# Fitting a nanobody to a clostridial ATPase subunit F

How does a binder grip a surface that offers few polar side chains? This site on subunit F of the V/A-type H+-transporting ATPase from Clostridia consists largely of leucines and isoleucines, flanked by loops where glycine and alanine leave the backbone exposed. A nanobody has to cover the greasy parts without burying polar groups that lack a partner.

Target sequence: MKIYCISDNIDTNVGLRLVGINGKVIHSREEVIAEINRVKDDPEIGILLITRKLAELVPELVDELKLSAGLPLILEIPDRHVDPDQDQEYITNYVQESIGIKL

Starting nanobody: QVQLVESGGGLVQPGGRLRLSCAASGFTVDDALVQWYRQSPGTERELVAAIFAAFGLIDYGDSVKGRFTISRDNAKTTVYLEMNSLKPEDTATYYCSAKYRSGVYWGRGTQVTVSS

Predicted complex (target, then binder):
Amino acid sequence: MKIYCISDNIDTNVGLRLVGINGKVIHSREEVIAEINRVKDDPEIGILLITRKLAELVPELVDELKLSAGLPLILEIPDRHVDPDQDQEYITNYVQESIGIKL
Amino acid sequence: QVQLVESGGGLVQPGGRLRLSCAASGFTVDDALVQWYRQSPGTERELVAAIFAAFGLIDYGDSVKGRFTISRDNAKTTVYLEMNSLKPEDTATYYCSAKYRSGVYWGRGTQVTVSS
């Protein structure tokens, strides 16, 4: 079971790859829709991370995924540059809080 | 087909303990987000605890943190909720749910009553 990331910037993608999270850098609404649909069909992906800027391109699809039954869990992450050690701890804590009771 | 069956509910005195089981069939529990919810009549359903073992993730509601423990069997077919220091306000129907692949699945619930 894997985490996958869709980001609007290379720094986020590189930072997450350093902690073993694969992803794709994309920029347009059409690309975001296509990648989300591909991810939904992949049974190996349990958690989808999406940067806030990309989530804002497809707010209806993000809302649908958050409300729909099943996997993947979709989590919005901030658009920011962080060092790899902070990225790993931040992502782990963020995922933990997001699947917890305070959604 | 995916199926969830809760058991282990019952009547217990305040300060007592119970262990609920959520027996799963049709999937590996490690590959699902498994959650315990509870609901009393006239209230909204409350998320009590969650486990996503494939990612090593566990969380609890503030009202049960420190008293309840969620776990799963190494055979990967059952999730447990160990409830300690039970209070009258813990009285509810307890449901387990699983998000697995494209679906969410619910058990029928098990009643927990904490009363003298």

None of these binders was made or assayed; all structures and binding effects are computed predictions. Numbering is sequential along each chain, with no antibody scheme applied.

The starting design, the first lead, laid CDR2 Phe55 across target Met1, Lys2, Ile3, Gly46 and Ile47, and Phe52 against target Leu71 and Leu73. CDR3 ran beside the target loop from Ala69 to Leu71.

## S102G and G103T

In CDR3, Ser102 and Gly103 only grazed target Ala69 and Gly70, with Ser102 also near target Leu71. The predicted outcome was a large loss of binding. No reliable pose emerged, perhaps because moving the glycine changed how the loop could bend.

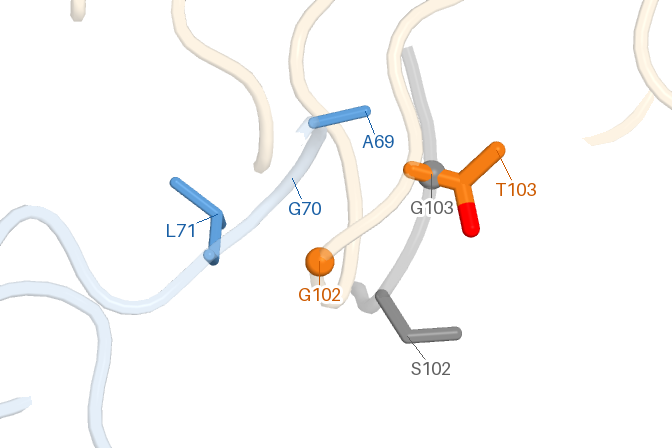
S102G and G103T overlaid on the lead's pose near target Ala69, Gly70 and Leu71, with old side chains gray, new ones orange and target residues blue. Dashes in these pictures mark polar contacts in a single prediction; a bond that most other predictions lack is treated as absent in the text.

## K99S, Y100Q, G103Y and V104L

Binder Lys99 rested on target Gly70 and Val104 on target Ala69, while Tyr100 and Gly103 skimmed the same loop. The mutant looked like a far worse binder in the model. It could not be placed confidently, and no single replacement could be blamed.

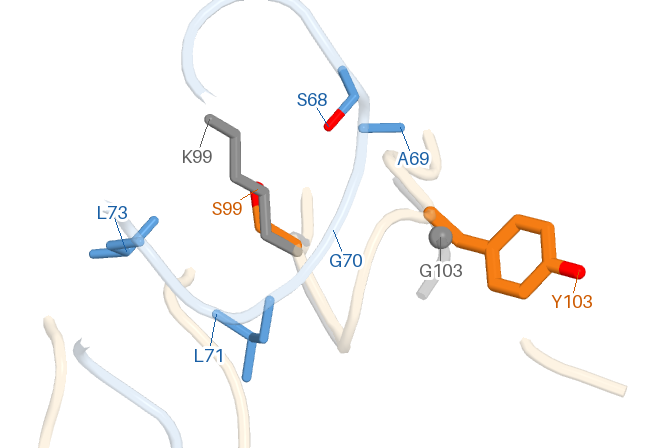
K99S and G103Y overlaid on the lead's pose beside target Ser68 to Leu71.

## L57K

CDR2 Leu57 lay against target Val95, Gln96 and Ile99. Carrying lysine there, the binder was predicted to be severely impaired. It had no dependable pose, suggesting that in this arrangement a charged tip was a poor substitute for leucine's nonpolar contact.

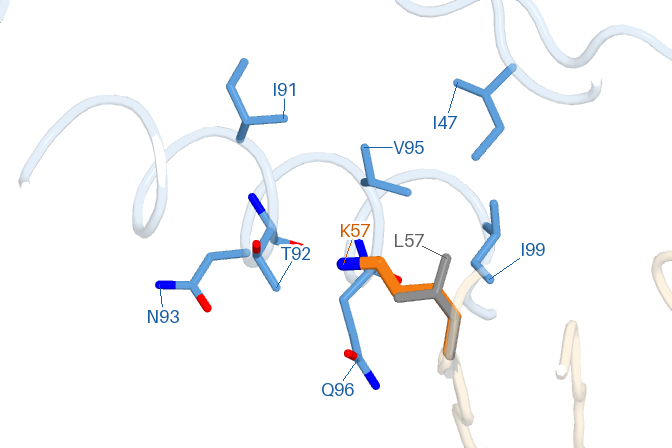
L57K overlaid on the lead's pose near target Val95, Gln96 and Ile99.

## K99Y and G103E

Binder Lys99 touched target Gly70, and Gly103 brushed target Ala69 and Gly70. The computed result was a steep drop in binding. The pose was uncertain; either the ring or the carboxylate may have been hard to accommodate beside the target backbone.

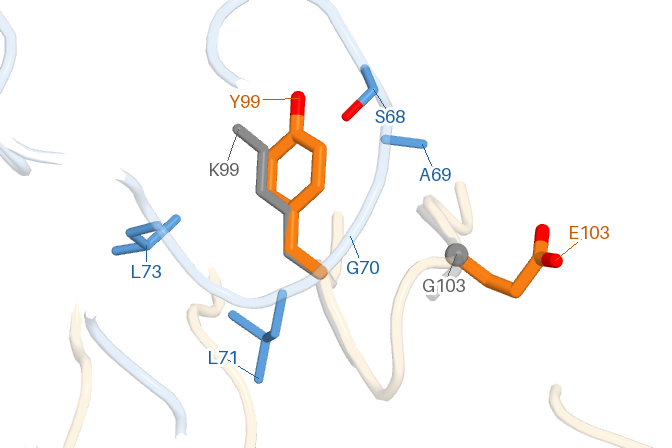
K99Y and G103E overlaid on the lead's pose near target Ala69, Gly70 and Leu73.

## L33Y, R101T, G103H and V104M

CDR1 Leu33 contacted target Leu73, and binder Arg101 shared a backbone hydrogen bond with target Leu71. Gly103 and Val104 lay by target Ala69. This mutant looked like a better binder in the prediction and became the current lead.

Tyr33 and Thr101 kept their predecessors' contacts, His103 stayed peripheral, and Met104 added a backbone hydrogen bond to target Ala69. The pose shifted: Phe52 reached target Ile47, Phe55 paired its backbone with that of target Lys102, and Leu57 left target Val95 and Gln96 for Ile101. Ala54 lost target Met1. The extra backbone pairing plausibly helped, though the credit belonged to the whole set.

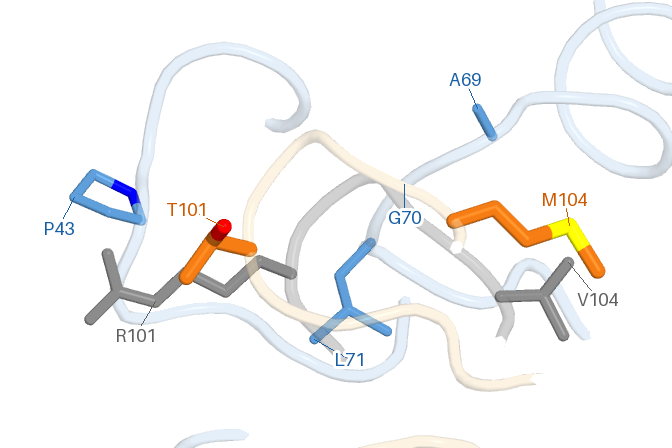
R101T and V104M beside target Ala69, Gly70 and Leu71.

## L57P and S102N

Binder Leu57 now leaned on target Ile101, while Ser102 just reached target Ala69 and Gly70. With these replacements, modelled binding was badly impaired. No convincing pose was found; proline, which restricts the backbone and lacks an amide hydrogen, may have distorted CDR2.

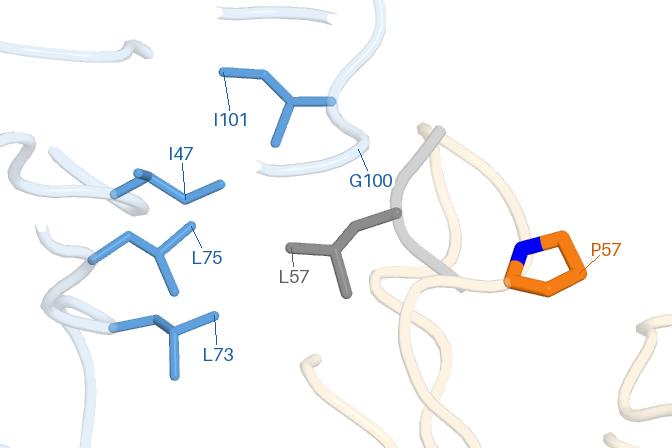
L57P overlaid on the lead's pose near target Leu75, Gly100 and Ile101.

## Y33L and M104D

Binder Tyr33 met target Leu73, and Met104 both touched and hydrogen-bonded to target Ala69. The predicted outcome was no real change in binding, so the lead stood.

Leu33 still met target Leu73. Asp104 stayed against target Ala69 but hydrogen-bonded to the target Gly70 backbone instead. Binder Leu57 lost target Ile101, and binder Lys99 lost target Ala69. One hydrogen bond may simply have compensated for another.

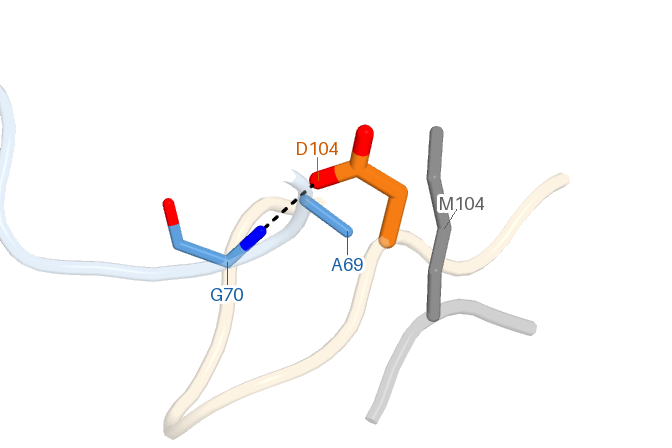
M104D beside target Ala69 and Gly70.

## G56E and M104F

CDR2 Gly56 skimmed target Gly100 and Lys102, and Met104 held target Ala69. In the model, this mutant looked much worse than the current lead. Its placement was unreliable, possibly because CDR2 needed glycine's flexibility or because a rigid ring fitted poorly at 104.

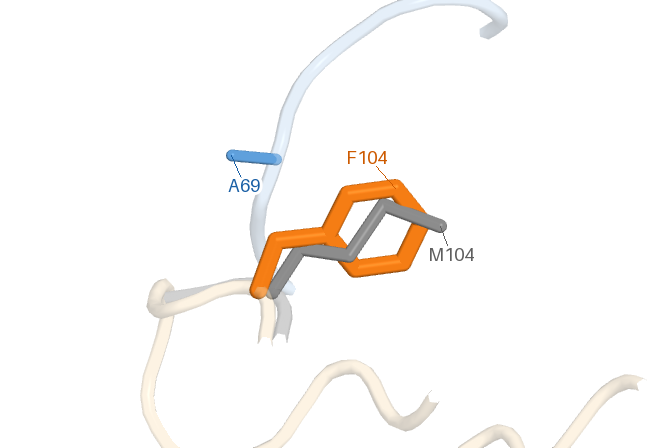
M104F overlaid on the lead's pose next to target Ala69.

## Y33I, G56E, K99F and H103L

In the lead, binder Lys99 hydrogen-bonded to the target Ser68 backbone and lay along Ala69 and Gly70. Tyr33 touched target Leu73, while Gly56 and His103 made glancing contacts. Carrying all four replacements, the binder was predicted to be impaired.

It adopted a different pose. Ile33 met target Ile47, Leu73 and Ile101, Phe99 met target Leu73, Leu75 and Ile99, and Glu56 and Leu103 had no lasting contact. The new hydrophobic packing apparently did not make up for the old arrangement.

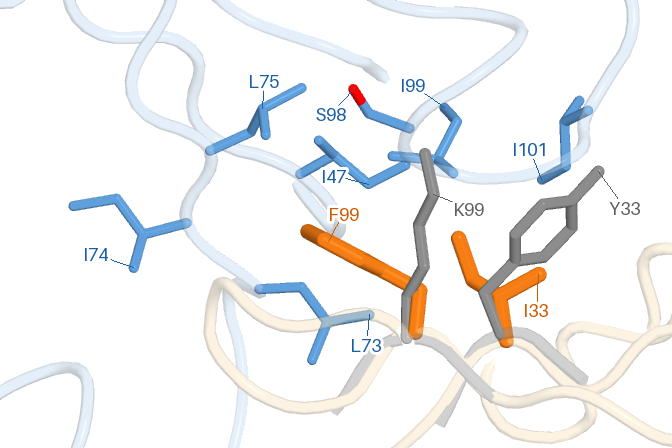
K99F and Y33I near target Ile47, Leu73 and Leu75, with the earlier binder overlaid on the mutant's pose.

## Y33L, A53S, T101R and H103S

Binder Tyr33 touched target Leu73, Thr101 paired with the target Leu71 backbone, His103 grazed the same loop, and Ala53 had no regular partner. The computed outcome was a large loss of binding, with no trustworthy pose. Leu33 and Arg101 had both been accommodated before, so suspicion fell on the serines or the combination.

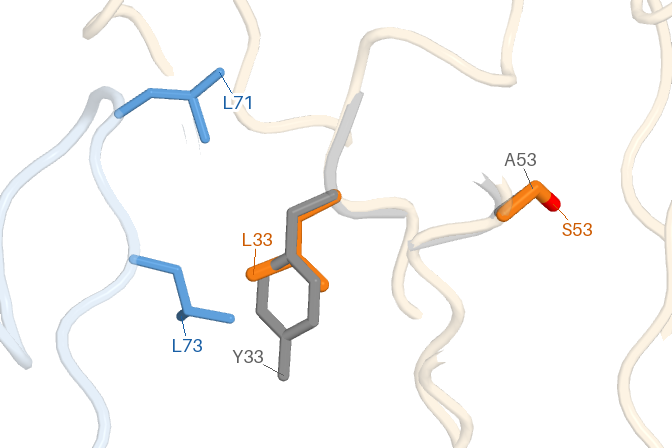
Y33L and A53S overlaid on the lead's pose near target Leu71 and Leu73.

## K99I and Y100R

Binder Lys99 bonded to the target Ser68 backbone, and Tyr100 lightly touched target Leu71. The mutant was predicted to be a far poorer binder. Its pose was unresolved; isoleucine cannot donate a side-chain hydrogen bond, though the arginine may also have contributed.

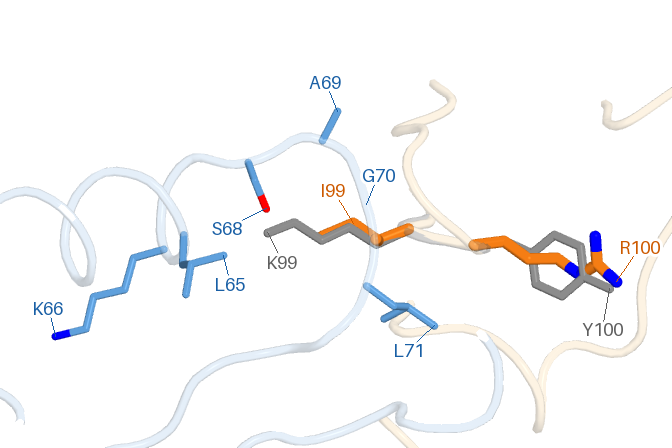
K99I and Y100R overlaid on the lead's pose beside target Ser68 to Leu71.

## T28D and A32G

Neither Thr28 nor Ala32, both in CDR1, made persistent contact with the target. With the pair replaced, predicted binding improved, and this mutant became the current lead. Asp28 and Gly32 did not engage the target either, so the contacts left the gain unexplained.

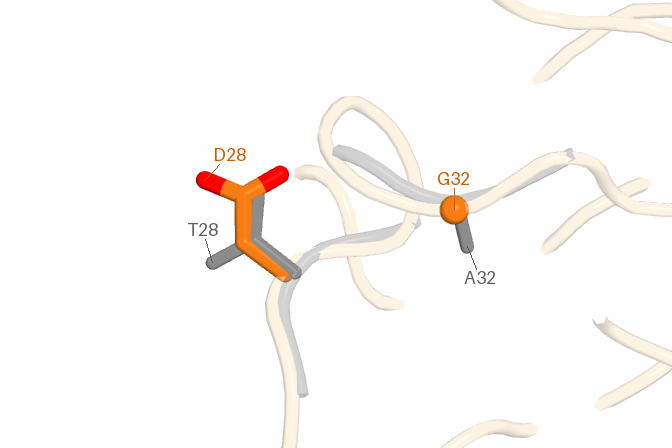
T28D and A32G, with no target residue close enough to be drawn.

## L57K in the Asp28, Gly32 background

Binder Leu57 rested on target Ile101 in this lead. The modelled outcome was a gain in binding, and the lysine was carried forward.

Lys57 lay along target Leu75, Gly100 and Ile101 and hydrogen-bonded to the target Ile99 backbone, while Asp31 and Phe52 lost target Met1. Lysine's methylene chain can cover nonpolar surface while its amine reaches a carbonyl. The same replacement had fared badly in the starting design, so the intervening pose shift probably put that partner within reach.

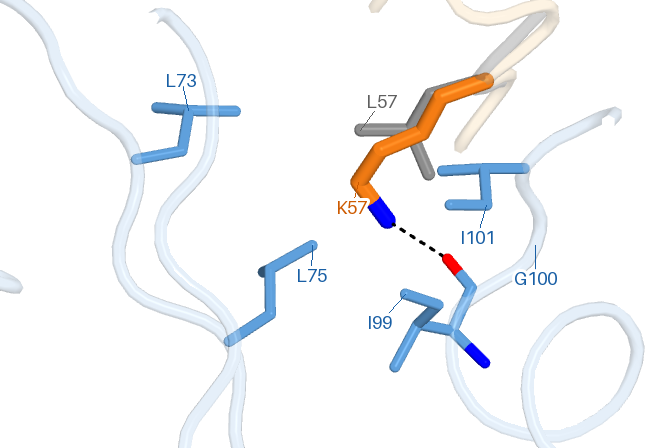
L57K among target Leu75, Ile99, Gly100 and Ile101.

## G56L, K57R, K99R and T101Y

Binder Lys57, Lys99 and Thr101 bonded to the backbone of target Ile99, Ser68 and Leu71, respectively, and Gly56 brushed target Gly100 to Lys102. The mutant looked far weaker in the prediction and had no secure pose. Both charges were retained, so added bulk or the loss of glycine may have been responsible.

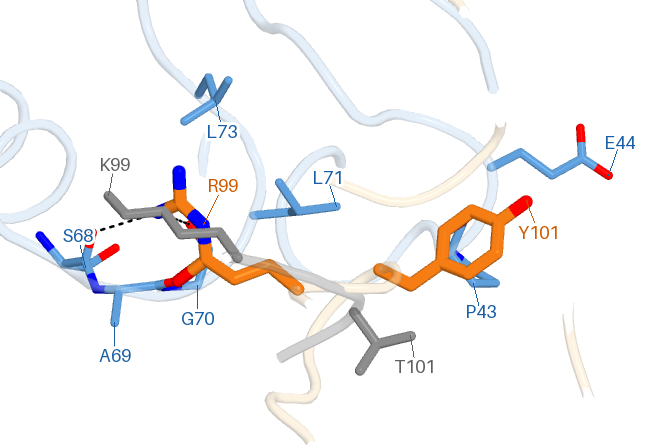
K99R and T101Y near target Ser68 to Leu71.

## F52Y, I58L, Y100G and T101S

Binder Phe52 sat against target Gly46, Ile47, Leu71 and Leu73, and Thr101 paired with target Leu71. Ile58 and Tyr100 only skirted target Gly100 and Leu71, respectively. So altered, the binder was expected to be greatly impaired. No clear pose formed; a hydroxyl in that greasy patch or a looser CDR3 could account for it.

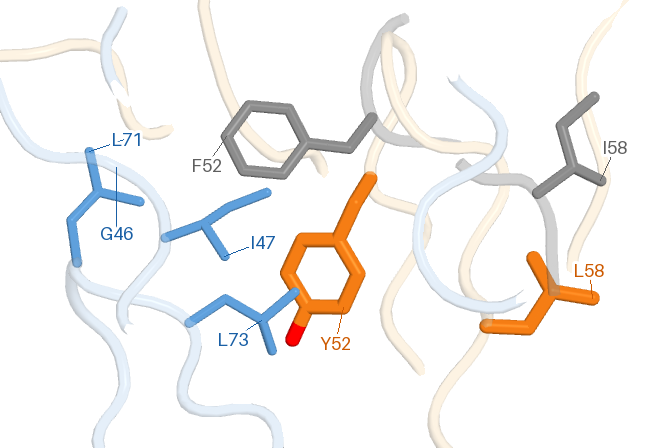
F52Y and I58L near target Gly46, Ile47, Leu71 and Leu73.

## Y33L, F52N, K99N and T101R

Binder Tyr33 and Phe52 shared target Leu73, while Lys99 and Thr101 held the loop from target Ser68 to Leu71. The predicted outcome was a heavy loss of binding, with no credible pose. Asparagine has neither phenylalanine's nonpolar surface nor lysine's reach, and either deficit might have mattered.

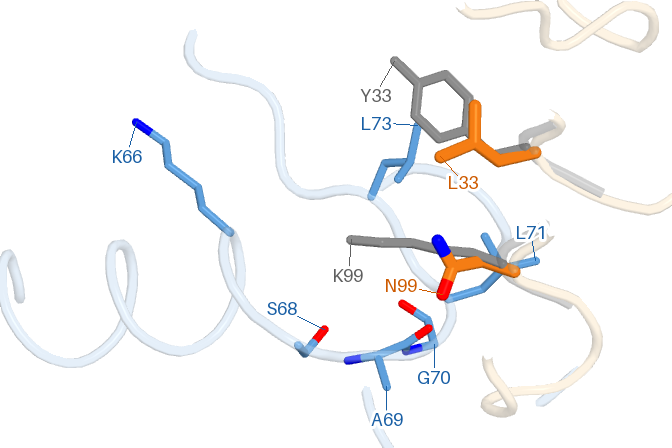
K99N and Y33L overlaid on the lead's pose near target Ser68, Gly70 and Leu73.

## F55Y, K57I, I58L and S102D

Binder Phe55 covered the target's N-terminus, Gly46 and Ile47, and Lys57 bonded to target Ile99. Ile58 and Ser102 were marginal contacts. The mutant looked like a far worse binder in the model.

Tyr55 kept most of its packing and its backbone pairing with target Lys102, adding contact with target Ile101 and a hydrogen bond to the target Lys2 backbone. Ile57, however, made only faint contacts and no hydrogen bond, Leu58 lost touch, and Asp102 merely grazed target Gly70. Losing the lysine was a likely cause, though not an isolated one.

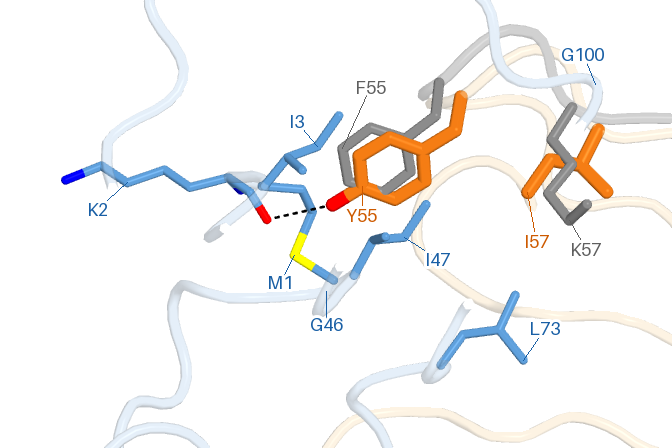
F55Y and K57I near target Met1, Lys2, Ile47 and Gly100.

## What this target wants

The best design carried T28D, A32G, L33Y, L57K, R101T, G103H and V104M. It was predicted to bind far better than the start, with moderate confidence in its interface.

Final nanobody: QVQLVESGGGLVQPGGRLRLSCAASGFDVDDGYVQWYRQSPGTERELVAAIFAAFGKIDYGDSVKGRFTISRDNAKTTVYLEMNSLKPEDTATYYCSAKYTSHMYWGRGTQVTVSS

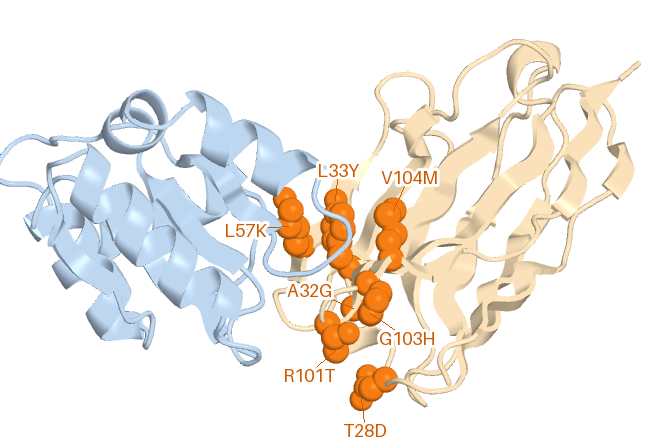
The whole final complex, with the target pale blue, the binder pale orange and side chains that differ from the start as orange spheres.

The predictions favored a hydrophobic center ringed by hydrogen bonds to the target's backbone. Binder Phe52 and Phe55 covered the patch around target Ile47, with Tyr33 on target Leu73, where leucine also seemed acceptable. Long, flexible lysines suited binder positions 57 and 99, reaching the backbone of target Ile99 and Ser68, although Lys57 helped only in the later background. Binder Phe55, Thr101 and Met104 paired main chains with target Lys102, Leu71 and Ala69, so side chains there probably need to preserve loop shape. Asp28 and Gly32 were favored together without touching the target.

The predictions disfavored every mutant that replaced binder Phe52, Gly56, Lys99, Tyr100 or Ser102, although none of these was changed alone. They also argued against proline or isoleucine at 57, with the same caveat, and against trading backbone hydrogen bonds for more hydrophobic bulk.